# Tuning a nanobody against a HicB-like antitoxin

The target is a Synergistales protein containing a HicB-like antitoxin domain, and the sequence here may cover only that domain. The site combines a patch of beta strands with a neighbouring helix that ends in acidic residues.

Target sequence: MKRGKDVRVYPALLSEEGTYVNVRFPDLPGCVTFGEGYADAIVSARDALGGHLLCLEEDRDPLPVPTPVGKLRPEEGEVTVLIDVRLDTLRKEESQKSVSKNVTIPRWLNELALEAHVNFSSTLQEALRERLGV

Starting nanobody (VHH): QVQLVESGGGMVQPGGSLRLSCAASGFTFSDYIMSWVRRAPGKGPEWVSSISAKGRKALYADSVKGRFTISRDNAKNTLYLQMNSLKPEDTALYYCAKGKYGSLFYGNDWGQGTQVTVSS

Computed backbone of the complex, before any changes:
């Protein structure tokens, strides 16, 4: 039985510039980054790729089809590296972010809650989960 | 030709606020993810924030979450960064970048930047 896996792989072109390694994604114009050395550059590349794909998804733009490695035309000094991301993991991490909400409650209720040292955030989350059956 | 012109920098005290603007031309602004990147004295560039082409998604570095807000106006081809609760470590030259980052190697993704100085 297959389990949630939404792995996307795109080729990146890496090139050295002093102590930095530049990264570009030929299929994702504007998805560029760099790192100090190759190891850092690969970590940065994965972060940049993941962020770029989330932006495309949230805008409901199509994800481009990756160019096969054999069809790439690297410029002089560029090295090809395949970078993968788990979109299912990235979406889950994004959905778990906290947001702030401004709410108004009666003064008497606020005073009682403060005296009892109520955690407003957790109390609100518990009530919402119960209401929504989650 | 791509042109990115940053403005709105200045000197503020800790806890102050600034709003940066970036006027974009030479490309279809609404088709691109846009970013803010900063370079502190003696340091390499640091990604600050990105916003999706249609503006539905914003991403932030951990160091600025909750304090900075990226936005865009696609009708005016302008990118914004609202910076609140500024700290001395936010002192940097701030660049608007086409895409997730600007590349050091491909040079044409950066403007001249706008200086932000936070001093006590």
């Amino acid at each position: 039985m297959k389990r949630g896996k939404d792995v996307r792989v795109y080729p990146a072109l890496l090139s050295e510039e002093g102590t930095y390694v530049n990264v570009r994604f030929p299929d994702l114009p504007g998805c560029v980054t760099f790192g100090e050395g190759y190891a850092d550059a690969i970590v940065s590349a994965r972060d940049a790729l993941g962020g770029h794909l989330l932006c495309l998804e949230e805008d409901r733009d199509p994800l481009p089809v990756p160019t096969p490695v054999g069809k790439l035309r690297p410029e002089e000094g560029e090295v090809t590296v395949l970078i993968d991301v788990r979109l299912d993991t990235l979406r889950k991490e994004e959905s778990q972010k906290s947001v702030s909400k401004n709410v108004t409650i009666p003064r008497w209720l606020n005073e009682l809650a403060l005296e009892a040292h109520v955690n407003f955030s957790s109390t609100l989350q518990e009530a919402l989960r119960e209401r929504l059956g989650v | 030709q791509v042109q990115l012109v940053e403005s709105g920098g200045g000197m503020v005290q800790p806890g102050g606020s600034l709003r940066l603007s970036c006027a974009a031309s030479g490309f279809t602004f609404s088709d691109y993810i846009m970013s803010w990147v900063r370079r502190a004295p003696g340091k390499g560039p640091e990604w600050v924030s990105s916003i999706s082409a249609k503006g539905r998604k914003a991403l932030y570095a951990d160091s600025v979450k909750g304090r900075f807000t990226i936005s865009r106006d696609n009708a005016k081809n302008t990118l914004y960064l609202q910076m609140n609760s500024l700290k001395p470590e936010d002192t940097a030259l701030y660049y608007c970048a086409k895409g997730k980052y600007g590349s050091l190697f491909y040079g044409n993704d950066w403007g001249q930047g706008t200086q932000v100085t936070v001093s006590s």

Numbering runs sequentially along each chain, rather than by an antibody scheme. All structures are predicted, and every verdict on binding is computed from them rather than measured.

At the start, the binder's CDR1 and CDR2 lie along the target helix, from Gly51 to Asp59. CDR3 makes backbone hydrogen bonds with target Gly30 and Val32 and reaches across the strands. All changes are made in the binder.

## Round 1: positions 52, 55, 100 and 104

Serine 52 to tyrosine, glycine 55 to arginine, lysine 100 to valine and leucine 104 to phenylalanine give a far poorer predicted binder than the starting design, which stays. Ser52 had touched target Cys55 and hydrogen bonded to Asp59, while Lys100 met target Ala48 and Leu104 met target Tyr20 and Phe34. The variant cannot be placed reliably, and no single change can be blamed.

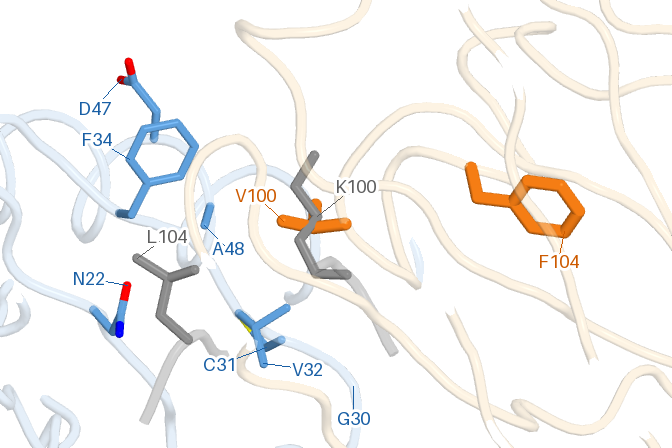
Lysine 100 to valine and leucine 104 to phenylalanine, with old side chains gray, new ones orange and target residues, including Gly30, Phe34 and Ala48, blue. Each close-up shows one of several predicted models, with close polar atoms joined by dashes; the description keeps to bonds found in a majority of the models.

## Round 2: positions 52, 53, 98 and 105

Combining serine 52 to arginine, alanine 53 to glutamate, lysine 98 to tyrosine and phenylalanine 105 to histidine makes a much poorer predicted binder than the start, so all are dropped. Ser52 and the Ala53 backbone had both hydrogen bonded to target Asp59. Arginine may crowd that spot and glutamate may repel the aspartate, but there is no dependable structure to check.

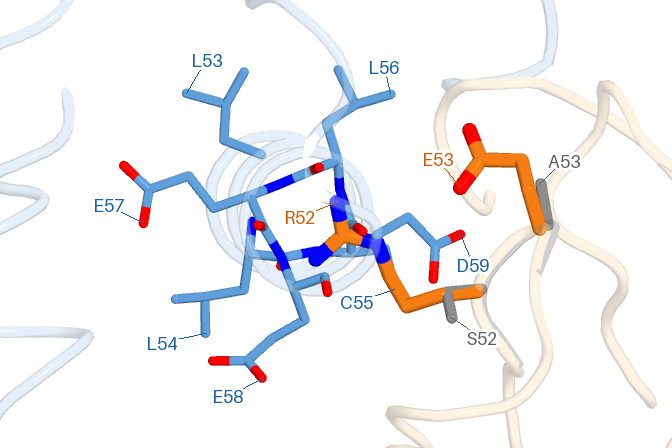
Serine 52 to arginine and alanine 53 to glutamate, overlaid on the earlier pose near target Cys55, Glu58 and Asp59.

## Round 3: positions 100, 101, 103 and 105

Lysine 100 to phenylalanine, tyrosine 101 to phenylalanine, serine 103 to leucine and phenylalanine 105 to arginine give a far better predicted binder, which becomes the best design so far.

Phe100 keeps the backbone bond to target Gly30 and extends its contact from Ala48 to Gly51. Phe101 touches target Phe34 as well as Thr33, though its backbone bond to Val32 is lost. Leu103 meets target Val32 as serine did, and Arg105 only grazes target Glu17 and Asn22. A more hydrophobic CDR3 plausibly suits this largely nonpolar patch, but the credit belongs to the group.

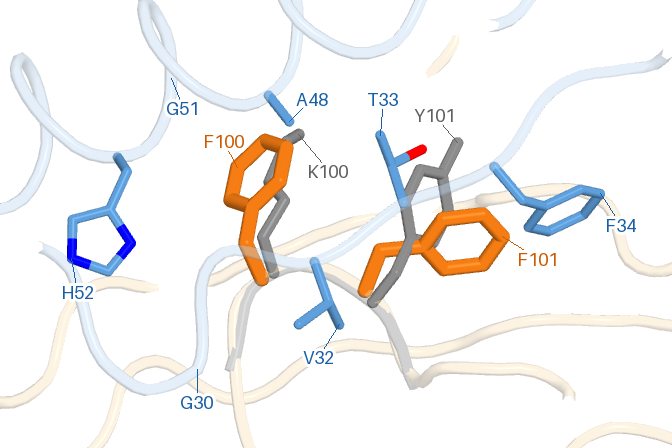
Lysine 100 and tyrosine 101, each changed to phenylalanine, beside target Thr33, Phe34, Ala48 and Gly51.

## Round 4: position 54

Changing lysine 54 to glutamate yields a far poorer predicted binder than the best design so far. The lysine, which stays, hydrogen bonds with target Asp59 and forms a salt bridge with Asp61. The variant has no trustworthy placement, probably because it replaces that attraction with a negative charge facing two acids.

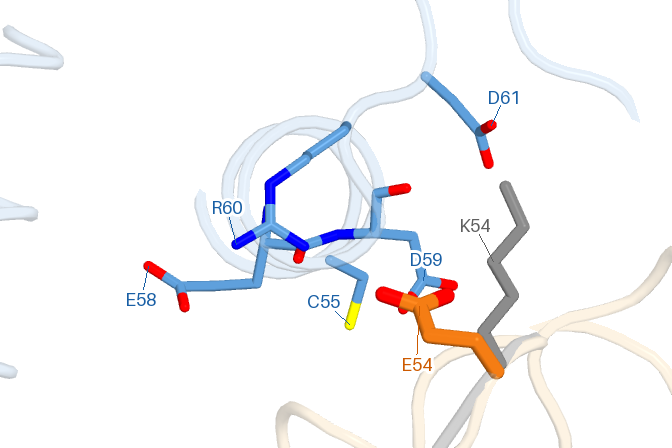
Lysine 54 to glutamate, overlaid on the earlier pose near target Asp59, Arg60 and Asp61.

## Round 5: position 100

With phenylalanine 100 to leucine, predicted binding is about the same, and phenylalanine is retained. Leucine preserves the backbone bond to target Gly30 and the contacts with Ala48 and Gly51, and also reaches His52. An aromatic ring seems unnecessary here.

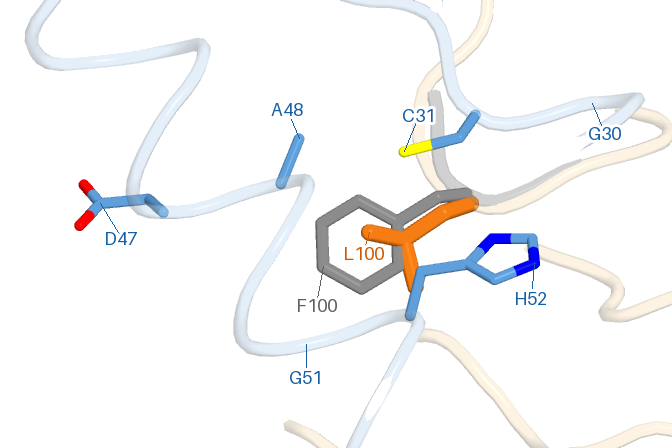
Phenylalanine 100 to leucine among target Gly30, Ala48, Gly51 and His52.

## Round 6: positions 54, 56, 57 and 102

Together, lysine 54 to asparagine, arginine 56 to glutamate, lysine 57 to arginine and glycine 102 to phenylalanine produce a much poorer predicted binder, and none is kept. Lys54 had paired with target Asp61, Arg56 had bonded to the target Asp59 backbone, and Lys57 had paired with target Glu94. Losing positive charge beside the acidic helix end could be responsible, as could bulk in place of a flexible glycine. The new complex is too uncertain to say.

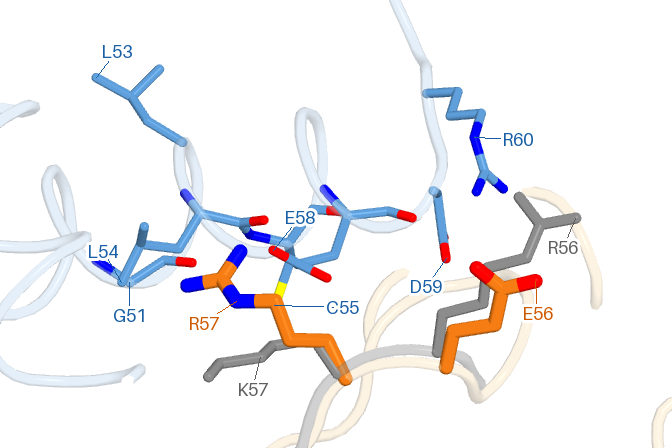
Lysine 57 to arginine and arginine 56 to glutamate, overlaid on the earlier pose near target Cys55, Glu58 and Asp59.

## Round 7: position 33

Isoleucine 33 to threonine makes a poorer predicted binder, so isoleucine stays. This CDR1 residue rests against target His52 and Cys55, whereas the smaller, more polar threonine only brushes Cys55. Binder Arg56 also loses its bond to the target Asp59 backbone. New contacts from Arg105 to target Ser15 and Asn22 apparently do not compensate.

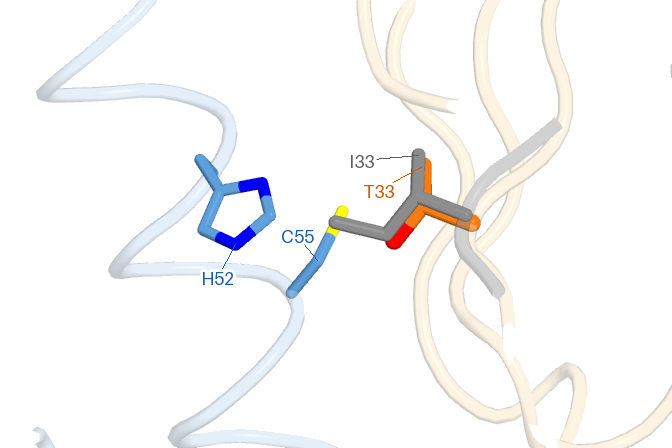
Isoleucine 33 to threonine beside target His52 and Cys55.

## Round 8: position 52

On its own, serine 52 to lysine gives a far poorer predicted binder and is discarded. Serine fits against target Cys55 while bonding to Asp59, and the lysine variant finds no convincing fit. Positive charge might look attractive near an aspartate, but space probably matters more. That would also fit the earlier tyrosine and arginine variants.

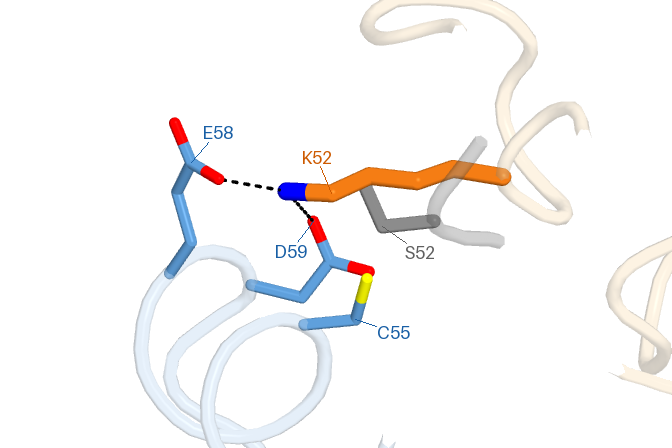
Serine 52 to lysine near target Cys55, Glu58 and Asp59.

## Round 9: positions 52, 54, 59 and 101

The variant with serine 52 to arginine, lysine 54 to arginine, leucine 59 to asparagine and phenylalanine 101 to methionine is a much poorer predicted binder and is set aside. The original residues span the site, from target Asp59 and Asp61 past Gly51 to Thr33 and Phe34. Their replacements cannot be located with confidence. A long side chain at binder position 52 is a reasonable suspect, though the others may contribute.

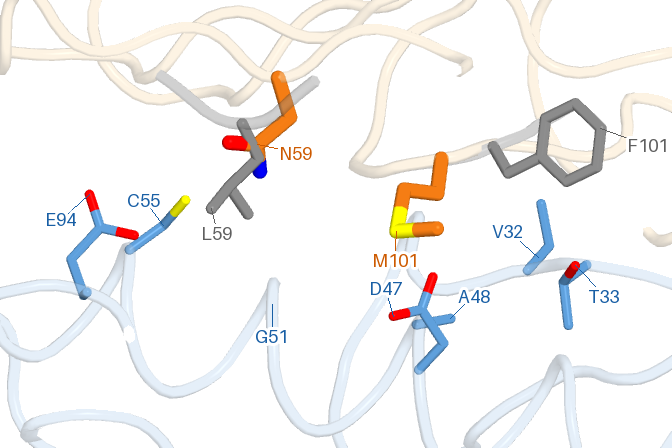
Phenylalanine 101 to methionine and leucine 59 to asparagine, with target Thr33, Ala48, Gly51 and Cys55.

## Round 10: position 59

Leucine 59 to tryptophan results in a far poorer predicted binder, so leucine remains. It lies against target Gly51, where the absence of a side chain lets the helix come close. Tryptophan may be too large for that gap, although no reliable model shows a clash.

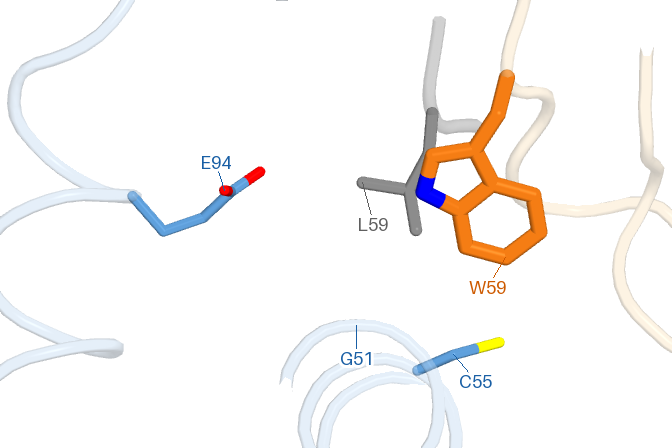
Leucine 59 to tryptophan near target Gly51, Cys55 and Glu94.

## Round 11: position 57

Lysine 57 to leucine makes a better predicted binder and joins the round 3 changes in the best design so far. Leucine gives up the salt bridge to target Glu94, but still touches Cys55, Glu58 and Glu94, and adds target Leu54. In CDR3, Phe101 regains the backbone bond to target Val32, and Leu103 picks up target Asn22. Despite the nearby acids, nonpolar contact with the helix appears to be worth more here than the charge pair.

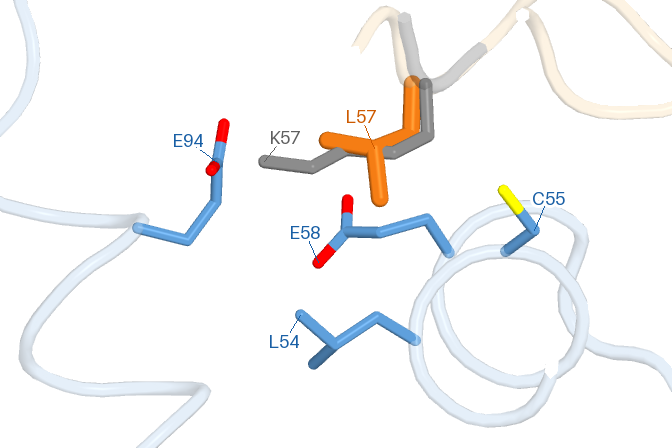
Lysine 57 to leucine with target Leu54, Cys55, Glu58 and Glu94.

## Round 12: position 100

Phenylalanine 100 to leucine, now alongside Leu57, gives a comparable predicted binder, and phenylalanine stays. Leucine holds the backbone bond to target Gly30 and the Ala48 contact, but loses Gly51 and His52. Those extra contacts therefore seem to count for little.

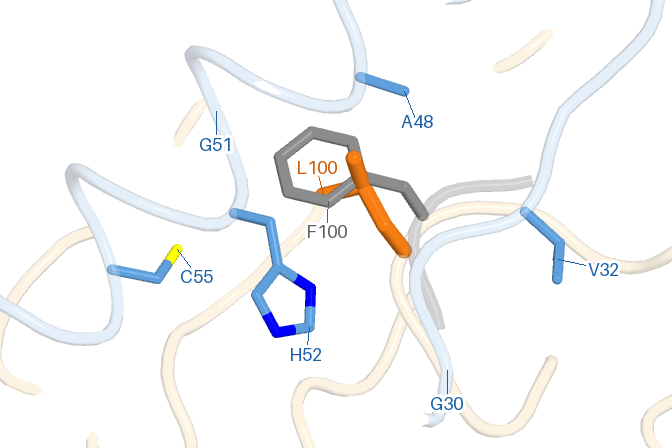
Phenylalanine 100 to leucine near target Gly30, Ala48, His52 and Cys55.

## Round 13: position 104

Leucine 104 to tryptophan leaves predicted binding essentially unchanged and is not adopted. Leucine touches target Tyr20 and Phe34, and its backbone bonds to Asn22. Tryptophan merely skims target Glu17, while binder Arg105 loses its close packing against that residue. The contacts do not explain why these losses cost so little.

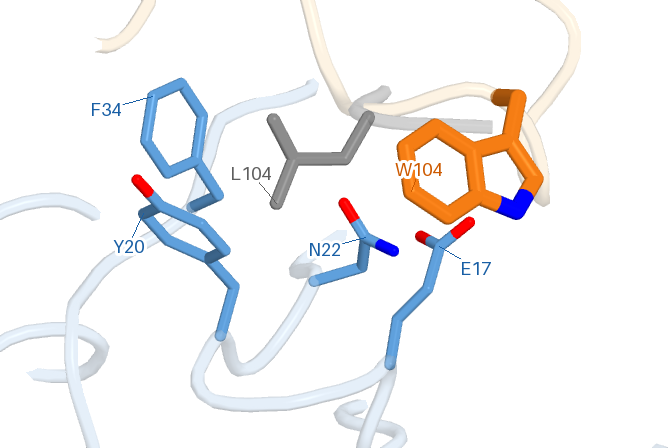
Leucine 104 to tryptophan with target Glu17, Tyr20, Asn22 and Phe34.

## Round 14: positions 57, 100, 101 and 104

Leucine 57 to lysine, phenylalanine 100 to leucine, phenylalanine 101 to tyrosine and leucine 104 to serine add up to a poorer predicted binder, leaving the best design so far in place.

Lys57 recovers its salt bridge to target Glu94 but loses target Leu54. Tyr101 leaves target Val32, Thr33 and Phe34 for Asp47 and Ala48. Ser104 moves to target Val32, and Leu103 shifts to target Phe34. Undoing round 11 probably explains some of the drop, and the rearranged CDR3 may add to it.

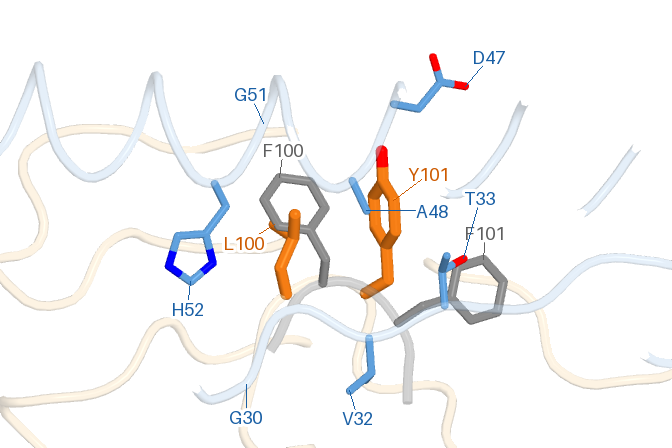
Phenylalanine 100 to leucine and phenylalanine 101 to tyrosine among target Val32, Thr33, Asp47 and Ala48.

## Round 15: positions 54, 59, 104 and 105

With lysine 54 to histidine, leucine 59 to histidine, leucine 104 to aspartate and arginine 105 to serine, the design is a far poorer predicted binder and is not kept.

His54 still meets target Asp59 but lacks the salt bridge to Asp61, while His59 maintains contact with target Gly51. Asp104 scarcely reaches target Asn22. Ser105 makes no lasting contact, where arginine had paired with target Glu17. Backbone bonds from binder Arg56 and Phe101 also disappear. Both ends of the interface suffer, so the cause may be shared.

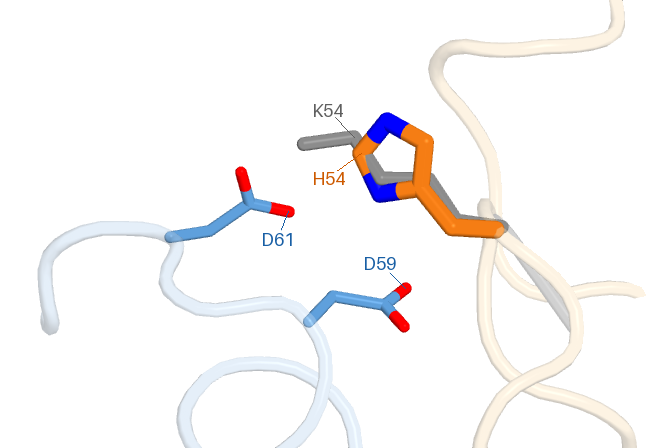
Lysine 54 to histidine beside target Asp59 and Asp61.

## What this target wants from a binder

The best design overall comes from round 11, carrying Leu57, Phe100, Phe101, Leu103 and Arg105. It is a far better predicted binder than the start, with moderate confidence in its modelled interface.

Final sequence: QVQLVESGGGMVQPGGSLRLSCAASGFTFSDYIMSWVRRAPGKGPEWVSSISAKGRLALYADSVKGRFTISRDNAKNTLYLQMNSLKPEDTALYYCAKGFFGLLRYGNDWGQGTQVTVSS

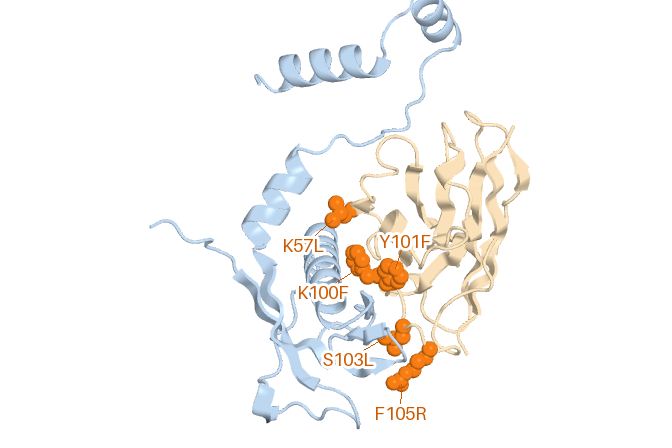
The final complex, with the target pale blue, the binder pale orange and side chains that differ from the start as orange spheres.

Along the target helix, the predictions favor medium-sized hydrophobic side chains on the binder: Ile33, Leu57 and Leu59. At its acidic end, they favor a small Ser52 bonding to target Asp59 and a positive Lys54 pairing with target Asp61.

In CDR3, they favor Phe100, Phe101, Leu103 and Arg105 as a set, with backbone bonds to target Gly30 and Val32. Leucine serves about equally well at binder position 100, and position 104 tolerates tryptophan.

The binder changes they argue against are long or bulky residues at 52, negative charge at 54, tryptophan at 59 and a smaller polar residue at 33. Charge is best judged one position at a time: near the same acidic stretch, lysine is favored at 54, bettered by leucine at 57 and strongly disfavored at 52.